Q: The target is a DUF4258 domain-containing protein from Thermoproteaceae.

Target sequence: MCELTFHAEQRLRLRIYELKSSGVCIDDFEQEIIKAIEHACNGEYVNARNNQRILCMPINKCSNVMVIIIYTPIKYNGKKIKIITVIPTTKDKTIKRYCNYYKS

Starting antibody Fv: VH: QVQLQQPGAELVKPGASVKMSCKASGYTFTEYYITWVKQRPGQGLEWIGDIYPEDGDTNYNEKFKSKATLTVDTSSSTAYMQLRSLTSEDSAVYYCARIAIGFFRPGDHFAYWGQGTSVTVSS VL: DIVLTQSPVSLAVSLGQRATISCRASESLYLLFFDDLYWYQQKPGQAPKLLIYRASKLASGIPARFSGSGSRTDFTLTIHPVEADDVATYYCQQGIGLPWTFGGGTKLEIK

Predicted structure:
């Protein structure tokens, strides 16, 4: 699995804690989030901005949670793929902003 | 080696402002949060907030939102905290620390602390 | 805010004996494989020093006579054997939710 920044790791935990506190089901989030990160590490994406790629993957075990991953691709600077942020969210505006580029 | 250098003391008047520095060295400044912590004499520790130097993103304890402003200057690898409208309740030692909450890699959390800046508010 | 309650407020322990310090959280600190509970040592006039991270992991350079245990809401710092250099105040801290909060501290003395 490719590298995450400390910033991405800290924000991921905070965001999951916020979802749990708001009553969102977080069962099996660990497995689903690790899967999404592995897909991003393999270069998968649905959108791209400013030399960064964006992957969006729904969580299959719980209600409408989308995992949004923003990362830098390895081939642009010779570095391994680096995960810049991971956003698990239920917010439709956030999902549309990152995942439905051509619909906004 | 990782170092966070803070000025030792500030003597200030009530109602004034003070801006204190935290100069980082020995690591890539932009990759780690800088955290600020307050400790009144003989008392415990209070988290004020943090800042991510790469993009300037901040988190504040609501208790300190109207009191403290966190900034960075990435060209000098220096974080700043400004305290405003000083009262005797602001007399404390203020620490900066580098936070690294690593999930997938080894490392210490809060491993590196400055020695603190002692702020004394008196007339 | 997550409240961390430490007990005792102070304790006196003979050299070579065991010191046990408790930290209880107002809600579970477990998320994504570990508990976000940290232990610090602070001596007068010094910055806090990290002893234990993720409830039970020994920080780099910390002697093995320090150990952490517990999970969810109930955590323990154990010092065994206690040495003269261990005279300090000990704090627990949670990192699961903002604002980060600290326990009220436990002062260790040698009797």
């Amino acid at each position: 699995m490719c590298e995450l920044t400390f910033h991405a790791e800290q924000r991921l935990r905070l965001r999951i804690y916020e979802l749990k506190s708001s009553g969102v089901c977080i069962d099996d989030f660990e497995q689903e989030i690790i899967k999404a990160i592995e897909h991003a590490c393999n270069g998968e994406y649905v959108n791209a901005r400013n030399n960064q790629r964006i992957l969006c993957m729904p969580i299959n075990k719980c209600s409408n949670v989308m995992v949004i991953i923003i990362y830098t691709p390895i081939k642009y600077n010779g570095k391994k793929i680096k995960i810049i942020t991971v956003i698990p969210t239920t917010k439709d505006k956030t999902i549309k902003r990152y995942c439905n580029y051509y619909k906004s | 080696q990782v170092q966070l250098q803070q000025p030792g003391a500030e003597l200030v008047k009530p109602g004034a402002s003070v801006k204190m520095s935290c100069k980082a060295s020995g690591y890539t400044f932009t990759e780690y949060y800088i955290t600020w912590v307050k400790q009144r004499p003989g008392q415990g520790l209070e988290w004020i907030g943090d800042i991510y130097p790469e993009d300037g993103d901040t988190n504040y304890n609501e208790k300190f939102k109207s009191k403290a402003t966190l900034t960075v200057d990435t060209s000098s690898s220096t974080a700043y905290m400004q305290l405003r409208s000083l009262t005797s309740e602001d007399s404390a030692v203020y620490y900066c620390a580098r936070i690294a909450i690593g999930f997938f890699r080894p490392g210490d959390h809060f491993a590196y602390w400055g020695q603190g800046t002692s702020v004394t508010v008196s007339s | 805010d997550i409240v961390l309650t430490q007990s005792p407020v102070s304790l006196a322990v003979s050299l070579g004996q065991r010191a046990t310090i408790s930290c209880r959280a107002s809600e579970s600190l477990y998320l994504l494989f570990f508990d976000d509970l940290y232990w610090y040592q602070q001596k007068p006039g010094q910055a806090p020093k990290l002893l234990i991270y993720r409830a039970s992991k020994l920080a780099s350079g910390i002697p093995a006579r320090f150990s952490g245990s517990g999970s969810r809401t109930d955590f323990t710092l154990t010092i065994h054997p206690v040495e003269a250099d261990d005279v300090a105040t000990y704090y627990c801290q949670q990192g699961i939710g903002l604002p980060w909060t600290f326990g009220g501290g436990t002062k260790l003395e040698i009797k």

A: All structures and binding effects here are computed rather than measured.

Q: Numbering runs sequentially along each chain, with H: and L: marking the antibody's heavy and light chains and target residues left unprefixed. The first mutant swaps I to L at position H:101, in CDR-H3, where isoleucine grazes F6, E9 and Q10. What does that do to binding?

A: Predicted binding is essentially unchanged, so the start remains the working design. Leucine still brushes E9 and Q10. With so little contact, the side chain's branching probably matters little.

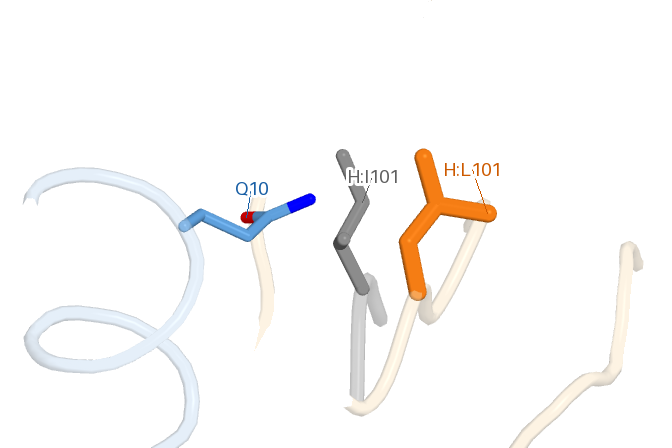
I to L at H:101 near Q10, with the old side chain gray, the new one orange and the target blue. Only one of the repeated predictions is pictured each time, with dashes for its possible hydrogen bonds; the text counts only contacts that most of the models share.

Q: Take Y to E at position H:52 with R to F at position H:105. The tyrosine rests on H7. The arginine forms a salt bridge with E3, hydrogen-bonds to L4's backbone and lies against F6. Is this better, worse or the same?

A: Worse, as predicted, and it is dropped. No reliable binding arrangement emerges. Losing the tyrosine's ring or the arginine's polar contacts could matter, but the effects cannot be separated.

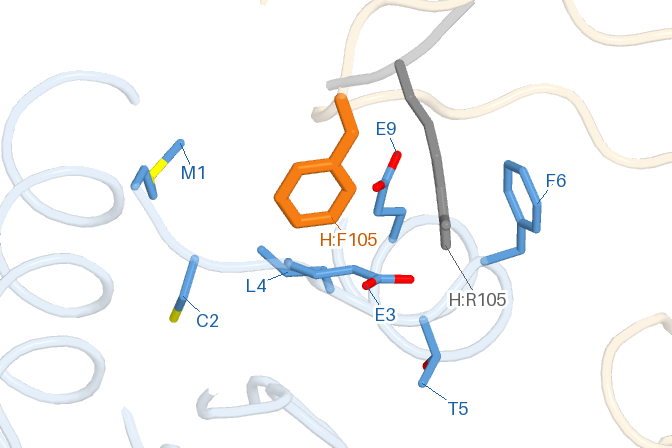
R to F at H:105, overlaid on the earlier pose near E3, L4 and F6.

Q: In CDR-L3, I to V at position L:96 shortens a side chain lying against Y17. Can it out-bind the working design?

A: Yes, it is predicted to, and the swap is kept. Valine still meets Y17, while L:Y30 gains a hydrogen bond to E30 and H:Y33 loses its bond to R11. The smaller residue may let the light-chain loops settle more comfortably.

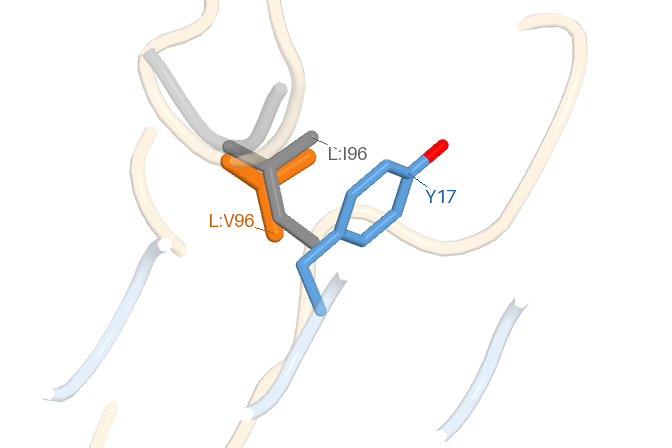
I to V at L:96 beside Y17.

Q: Does the antibody bind better with D to S at position H:108, a CDR-H3 residue with no lasting target contact?

A: No, the prediction is about the same, so aspartate stays. Serine settles against F6, H:D57 hydrogen-bonds to H7 and L:I2 reaches Y17, yet these additions bring no clear benefit.

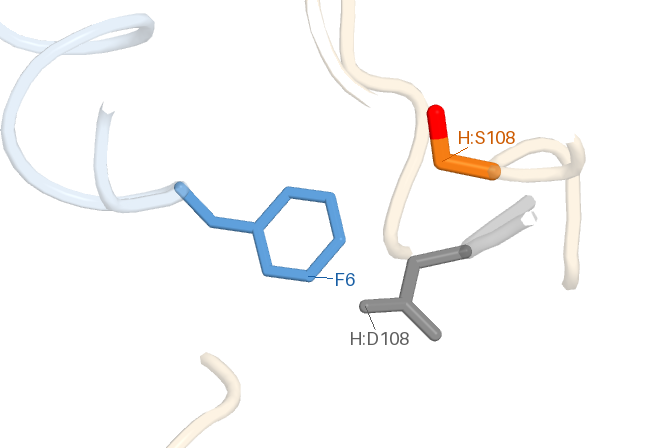
D to S at H:108 near F6.

Q: The mutant G to Q at position L:97 replaces a CDR-L3 glycine that only skims Y17. Is it predicted to be the better binder?

A: No, it is predicted to be far worse, and glycine stays. The complex has no dependable pose. There may be no room for a side chain, or the loop may need a backbone shape that glycine adopts most easily.

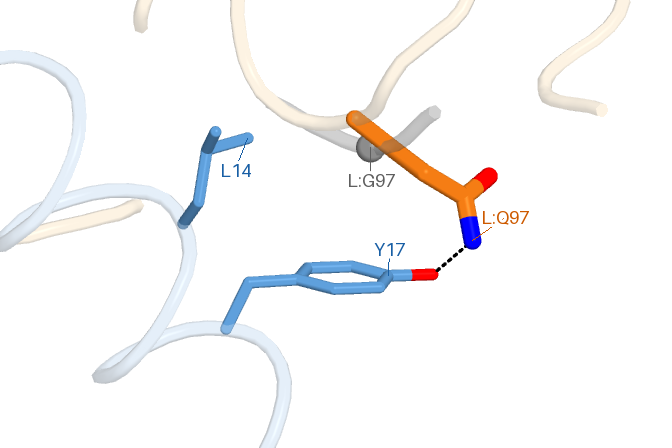
G to Q at L:97 near L14 and Y17.

Q: In CDR-H1, H:Y33 hydrogen-bonds to H7 and presses against H7 and Q10. True or false: Y to D at position H:33 changes binding very little.

A: False; predicted binding improves, and this becomes the working design. Aspartate keeps both the bond and the packing with H7 but leaves Q10, and H:F104 gains contact with I34. A compact, acidic hydrogen-bond acceptor plausibly suits a patch presenting histidine and the nearby R11.

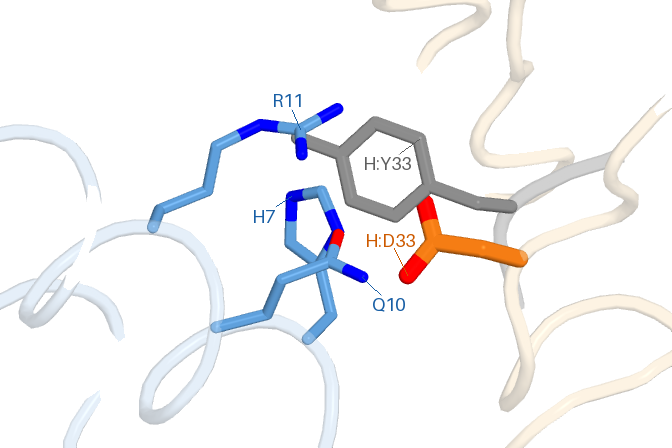
Y to D at H:33 with H7, Q10 and R11.

Q: Now pair D to L at position H:33 with D to Y at position H:57. These aspartates provide that bond to H7 and a salt bridge with R11, respectively. What is the consequence?

A: Binding is predicted to weaken, so both aspartates stay. Leucine lies against Q10 instead of H7, tyrosine hardly reaches R11, and H:F104 loses I34. This patch seems to prefer acidic partners, though neither swap can be blamed alone.

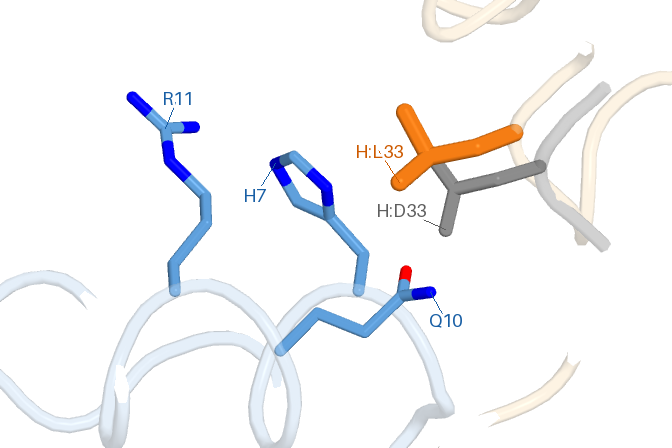
D to L at H:33 with H7, Q10 and R11.

Q: In CDR-H3, H:F104 nestles against L4, E9, I34 and I37, and its backbone bonds to E9. Is F to Y at position H:104 better, worse or the same?

A: The same, by prediction, so phenylalanine stays. Tyrosine keeps the hydrophobic contacts and backbone bond and adds a hydrogen bond to E38. H:F103 packs against E9 and L12, while H:E31 comes close to the similarly charged E3. The shared aromatic ring probably does most of the work.

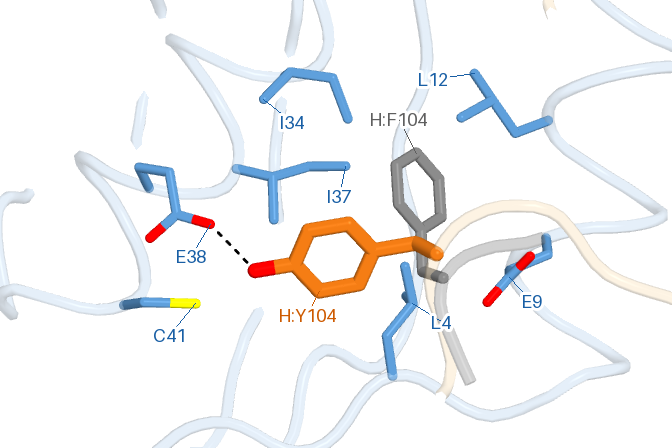
F to Y at H:104 among L4, E9, I34, I37 and E38.

Q: In CDR-L1, L:L32 touches I16, F29 and E30, with a backbone bond to R13. Can L to I at position L:32 out-bind the working design?

A: No, the prediction is a tie, and leucine stays. Isoleucine keeps these contacts except F29, and L:L31 loses its backbone bond to R13. Either hydrophobic shape appears adequate.

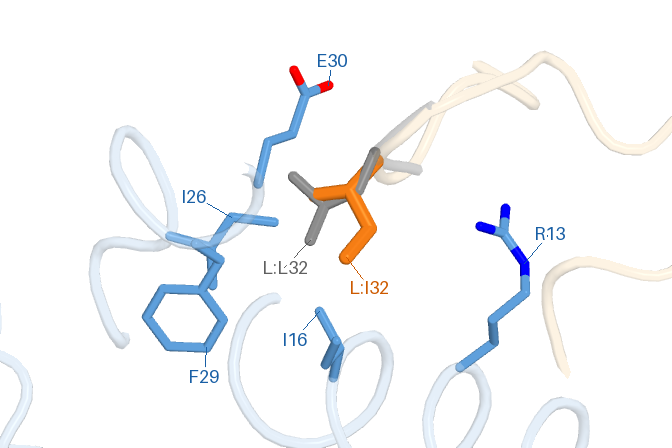
L to I at L:32 with R13, I16, F29 and E30.

Q: Consider H to Q at position H:109 with F to D at position H:110, late in CDR-H3. The histidine just brushes F6, and the phenylalanine makes no consistent target contact. Does the antibody bind better?

A: Yes, it is predicted to, and both swaps are kept. Neither new residue engages the target any further. Elsewhere, H:N59 bonds to R11 and H:D108 meets F6, while H:R105's backbone bond to E9 and L:D36's salt bridge with R13 disappear. An indirect shift of the loop is plausible, but neither swap can be credited alone.

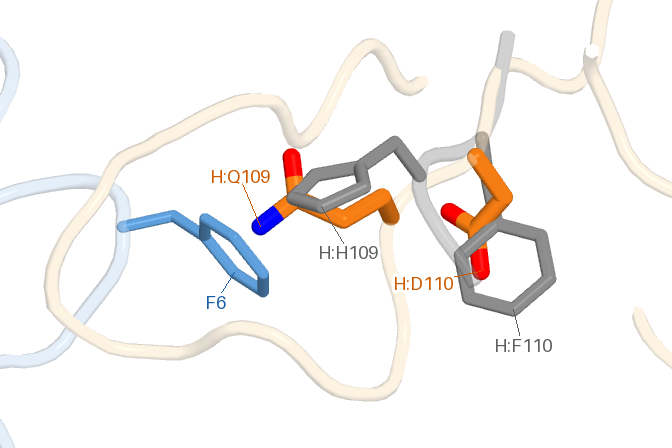
H to Q at H:109 and F to D at H:110 near F6.

Q: The CDR-H3 residue H:A100 sits against F6. Is A to S at position H:100 predicted to give the better binder?

A: No, it is predicted to be comparable, so alanine stays. Serine also meets F6, although H:N59 loses its bond to R11. Small size may be enough here.

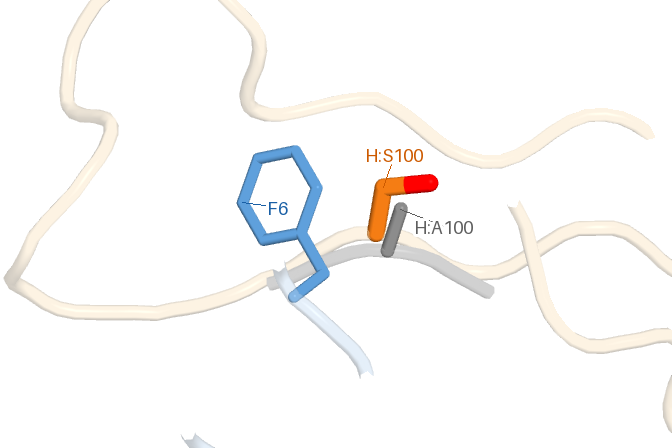
A to S at H:100 beside F6.

Q: In the same loop, H:G102 lightly touches F6 and E9. True or false: G to D at position H:102 changes binding very little.

A: False; predicted binding deteriorates sharply, and glycine stays. Aspartate presses against F6 and E9, putting negative charge beside negative charge. H:D50 and L:D36 gain salt bridges with R11 and R13, respectively, but the H:N59, H:D108 and L:Y30 contacts go. Repulsion is a likely cause, perhaps alongside lost loop flexibility.

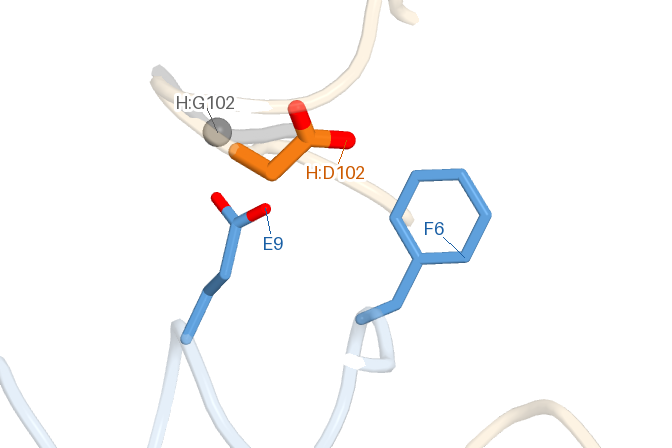
G to D at H:102 with F6 and E9.

Q: In CDR-H1, H:Y32 leans on F6. What does Y to F at position H:32 do to binding?

A: Predicted binding barely moves, and tyrosine stays. Phenylalanine keeps the F6 contact, suggesting the hydroxyl is dispensable. H:N59's bond to R11 again vanishes without evident cost.

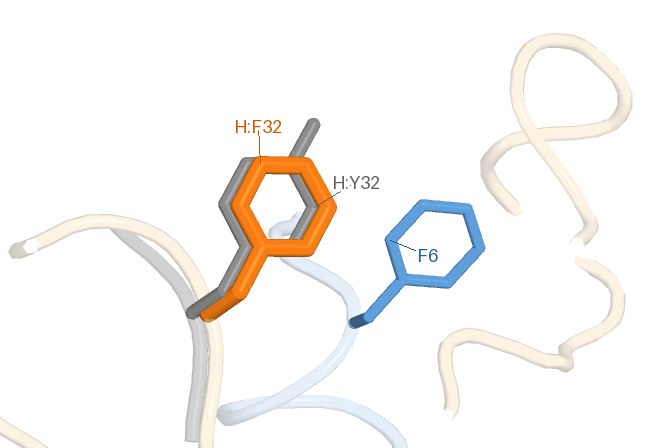
Y to F at H:32 beside F6.

Q: In CDR-H2, Y to D at position H:52 replaces the ring resting on H7. Is that better, worse or the same?

A: Worse, in the prediction, so tyrosine stays. Aspartate touches and hydrogen-bonds to H7, and H:E54 gains a salt bridge with K82. These apparently cannot replace the broad aromatic surface, a reading that also fits the earlier mutant with glutamate here.

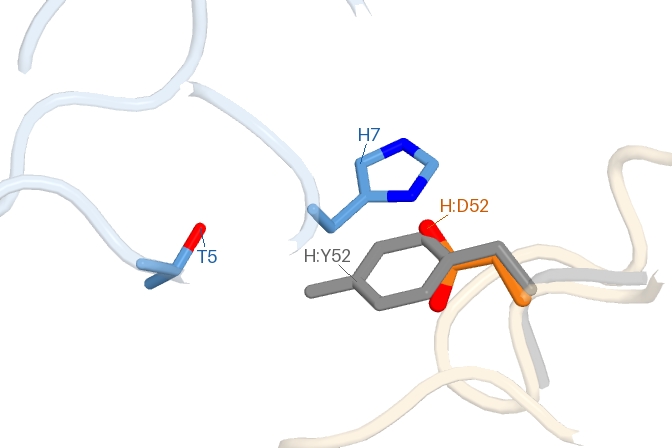
Y to D at H:52 near T5 and H7.

Q: Combine Y to I at position L:30 with V to L at position L:96. The tyrosine hydrogen-bonds to E30, and the valine touches Y17. Can this out-bind the working design?

A: No, it is predicted to fall short, and is set aside. Isoleucine has no stable target contact, while leucine still meets Y17. L:L31 reaches K20 and L:D36 regains R13, but H:D108 leaves F6 and L:L32 loses its backbone bond to R13. The missing E30 bond, extra bulk at L:96, or both could be responsible.

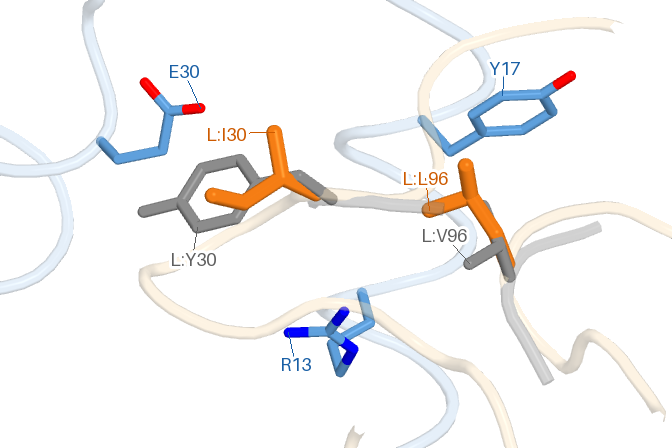
Y to I at L:30 and V to L at L:96 with R13, Y17 and E30.

Q: Does the antibody bind better with G to L at position H:107, a CDR-H3 glycine that keeps no hold on the target?

A: No, predicted binding is about the same, and glycine stays. Leucine also stays clear of the target, probably explaining the tolerance. Only H:N59's bond to R11 is lost.

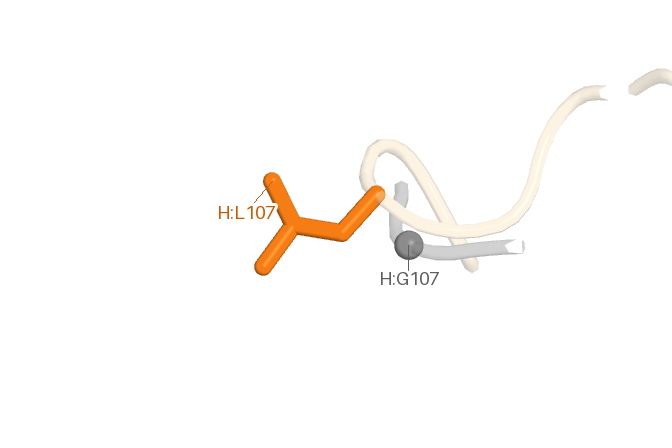
G to L at H:107, with no target residue close enough to draw.

Q: Which design is best overall?

A: The one carrying V at L:96, D at H:33, Q at H:109 and D at H:110. It is predicted to bind far better than the start, with a confidently modelled interface.

Final sequence: VH: QVQLQQPGAELVKPGASVKMSCKASGYTFTEYDITWVKQRPGQGLEWIGDIYPEDGDTNYNEKFKSKATLTVDTSSSTAYMQLRSLTSEDSAVYYCARIAIGFFRPGDQDAYWGQGTSVTVSS VL: DIVLTQSPVSLAVSLGQRATISCRASESLYLLFFDDLYWYQQKPGQAPKLLIYRASKLASGIPARFSGSGSRTDFTLTIHPVEADDVATYYCQQGVGLPWTFGGGTKLEIK

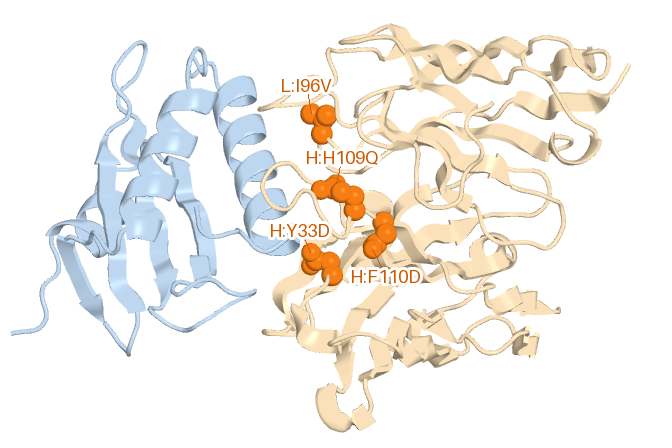
The final complex, with the target pale blue, the antibody pale orange and the changed side chains as orange spheres.

Q: What does this target want from a binder?

A: Around H7 and R11, the predictions favor aspartates at H:33 and H:57, with an aromatic ring at H:52. F6 is cradled by an aromatic H:32, a small H:100, H:R105 and H:D108. A ring at H:104 covers L4, I34 and I37, while the loop's backbone bonds to E9. Behind these contacts, the pairing of H:Q109 and H:D110 is favored.

On the light chain, they favor valine at L:96 against Y17. The best model also has hydrophobic residues from L:31 to L:34 covering R13, I16, Y17, E30 and I34, with L:Y30 bonding to E30.

The predictions argue against replacing the glycine at L:97 with glutamine, placing an acid at H:102 beside E9, or trading the H:52 ring for an acid. Extra hydrogen bonds and salt bridges alone do not reliably strengthen predicted binding.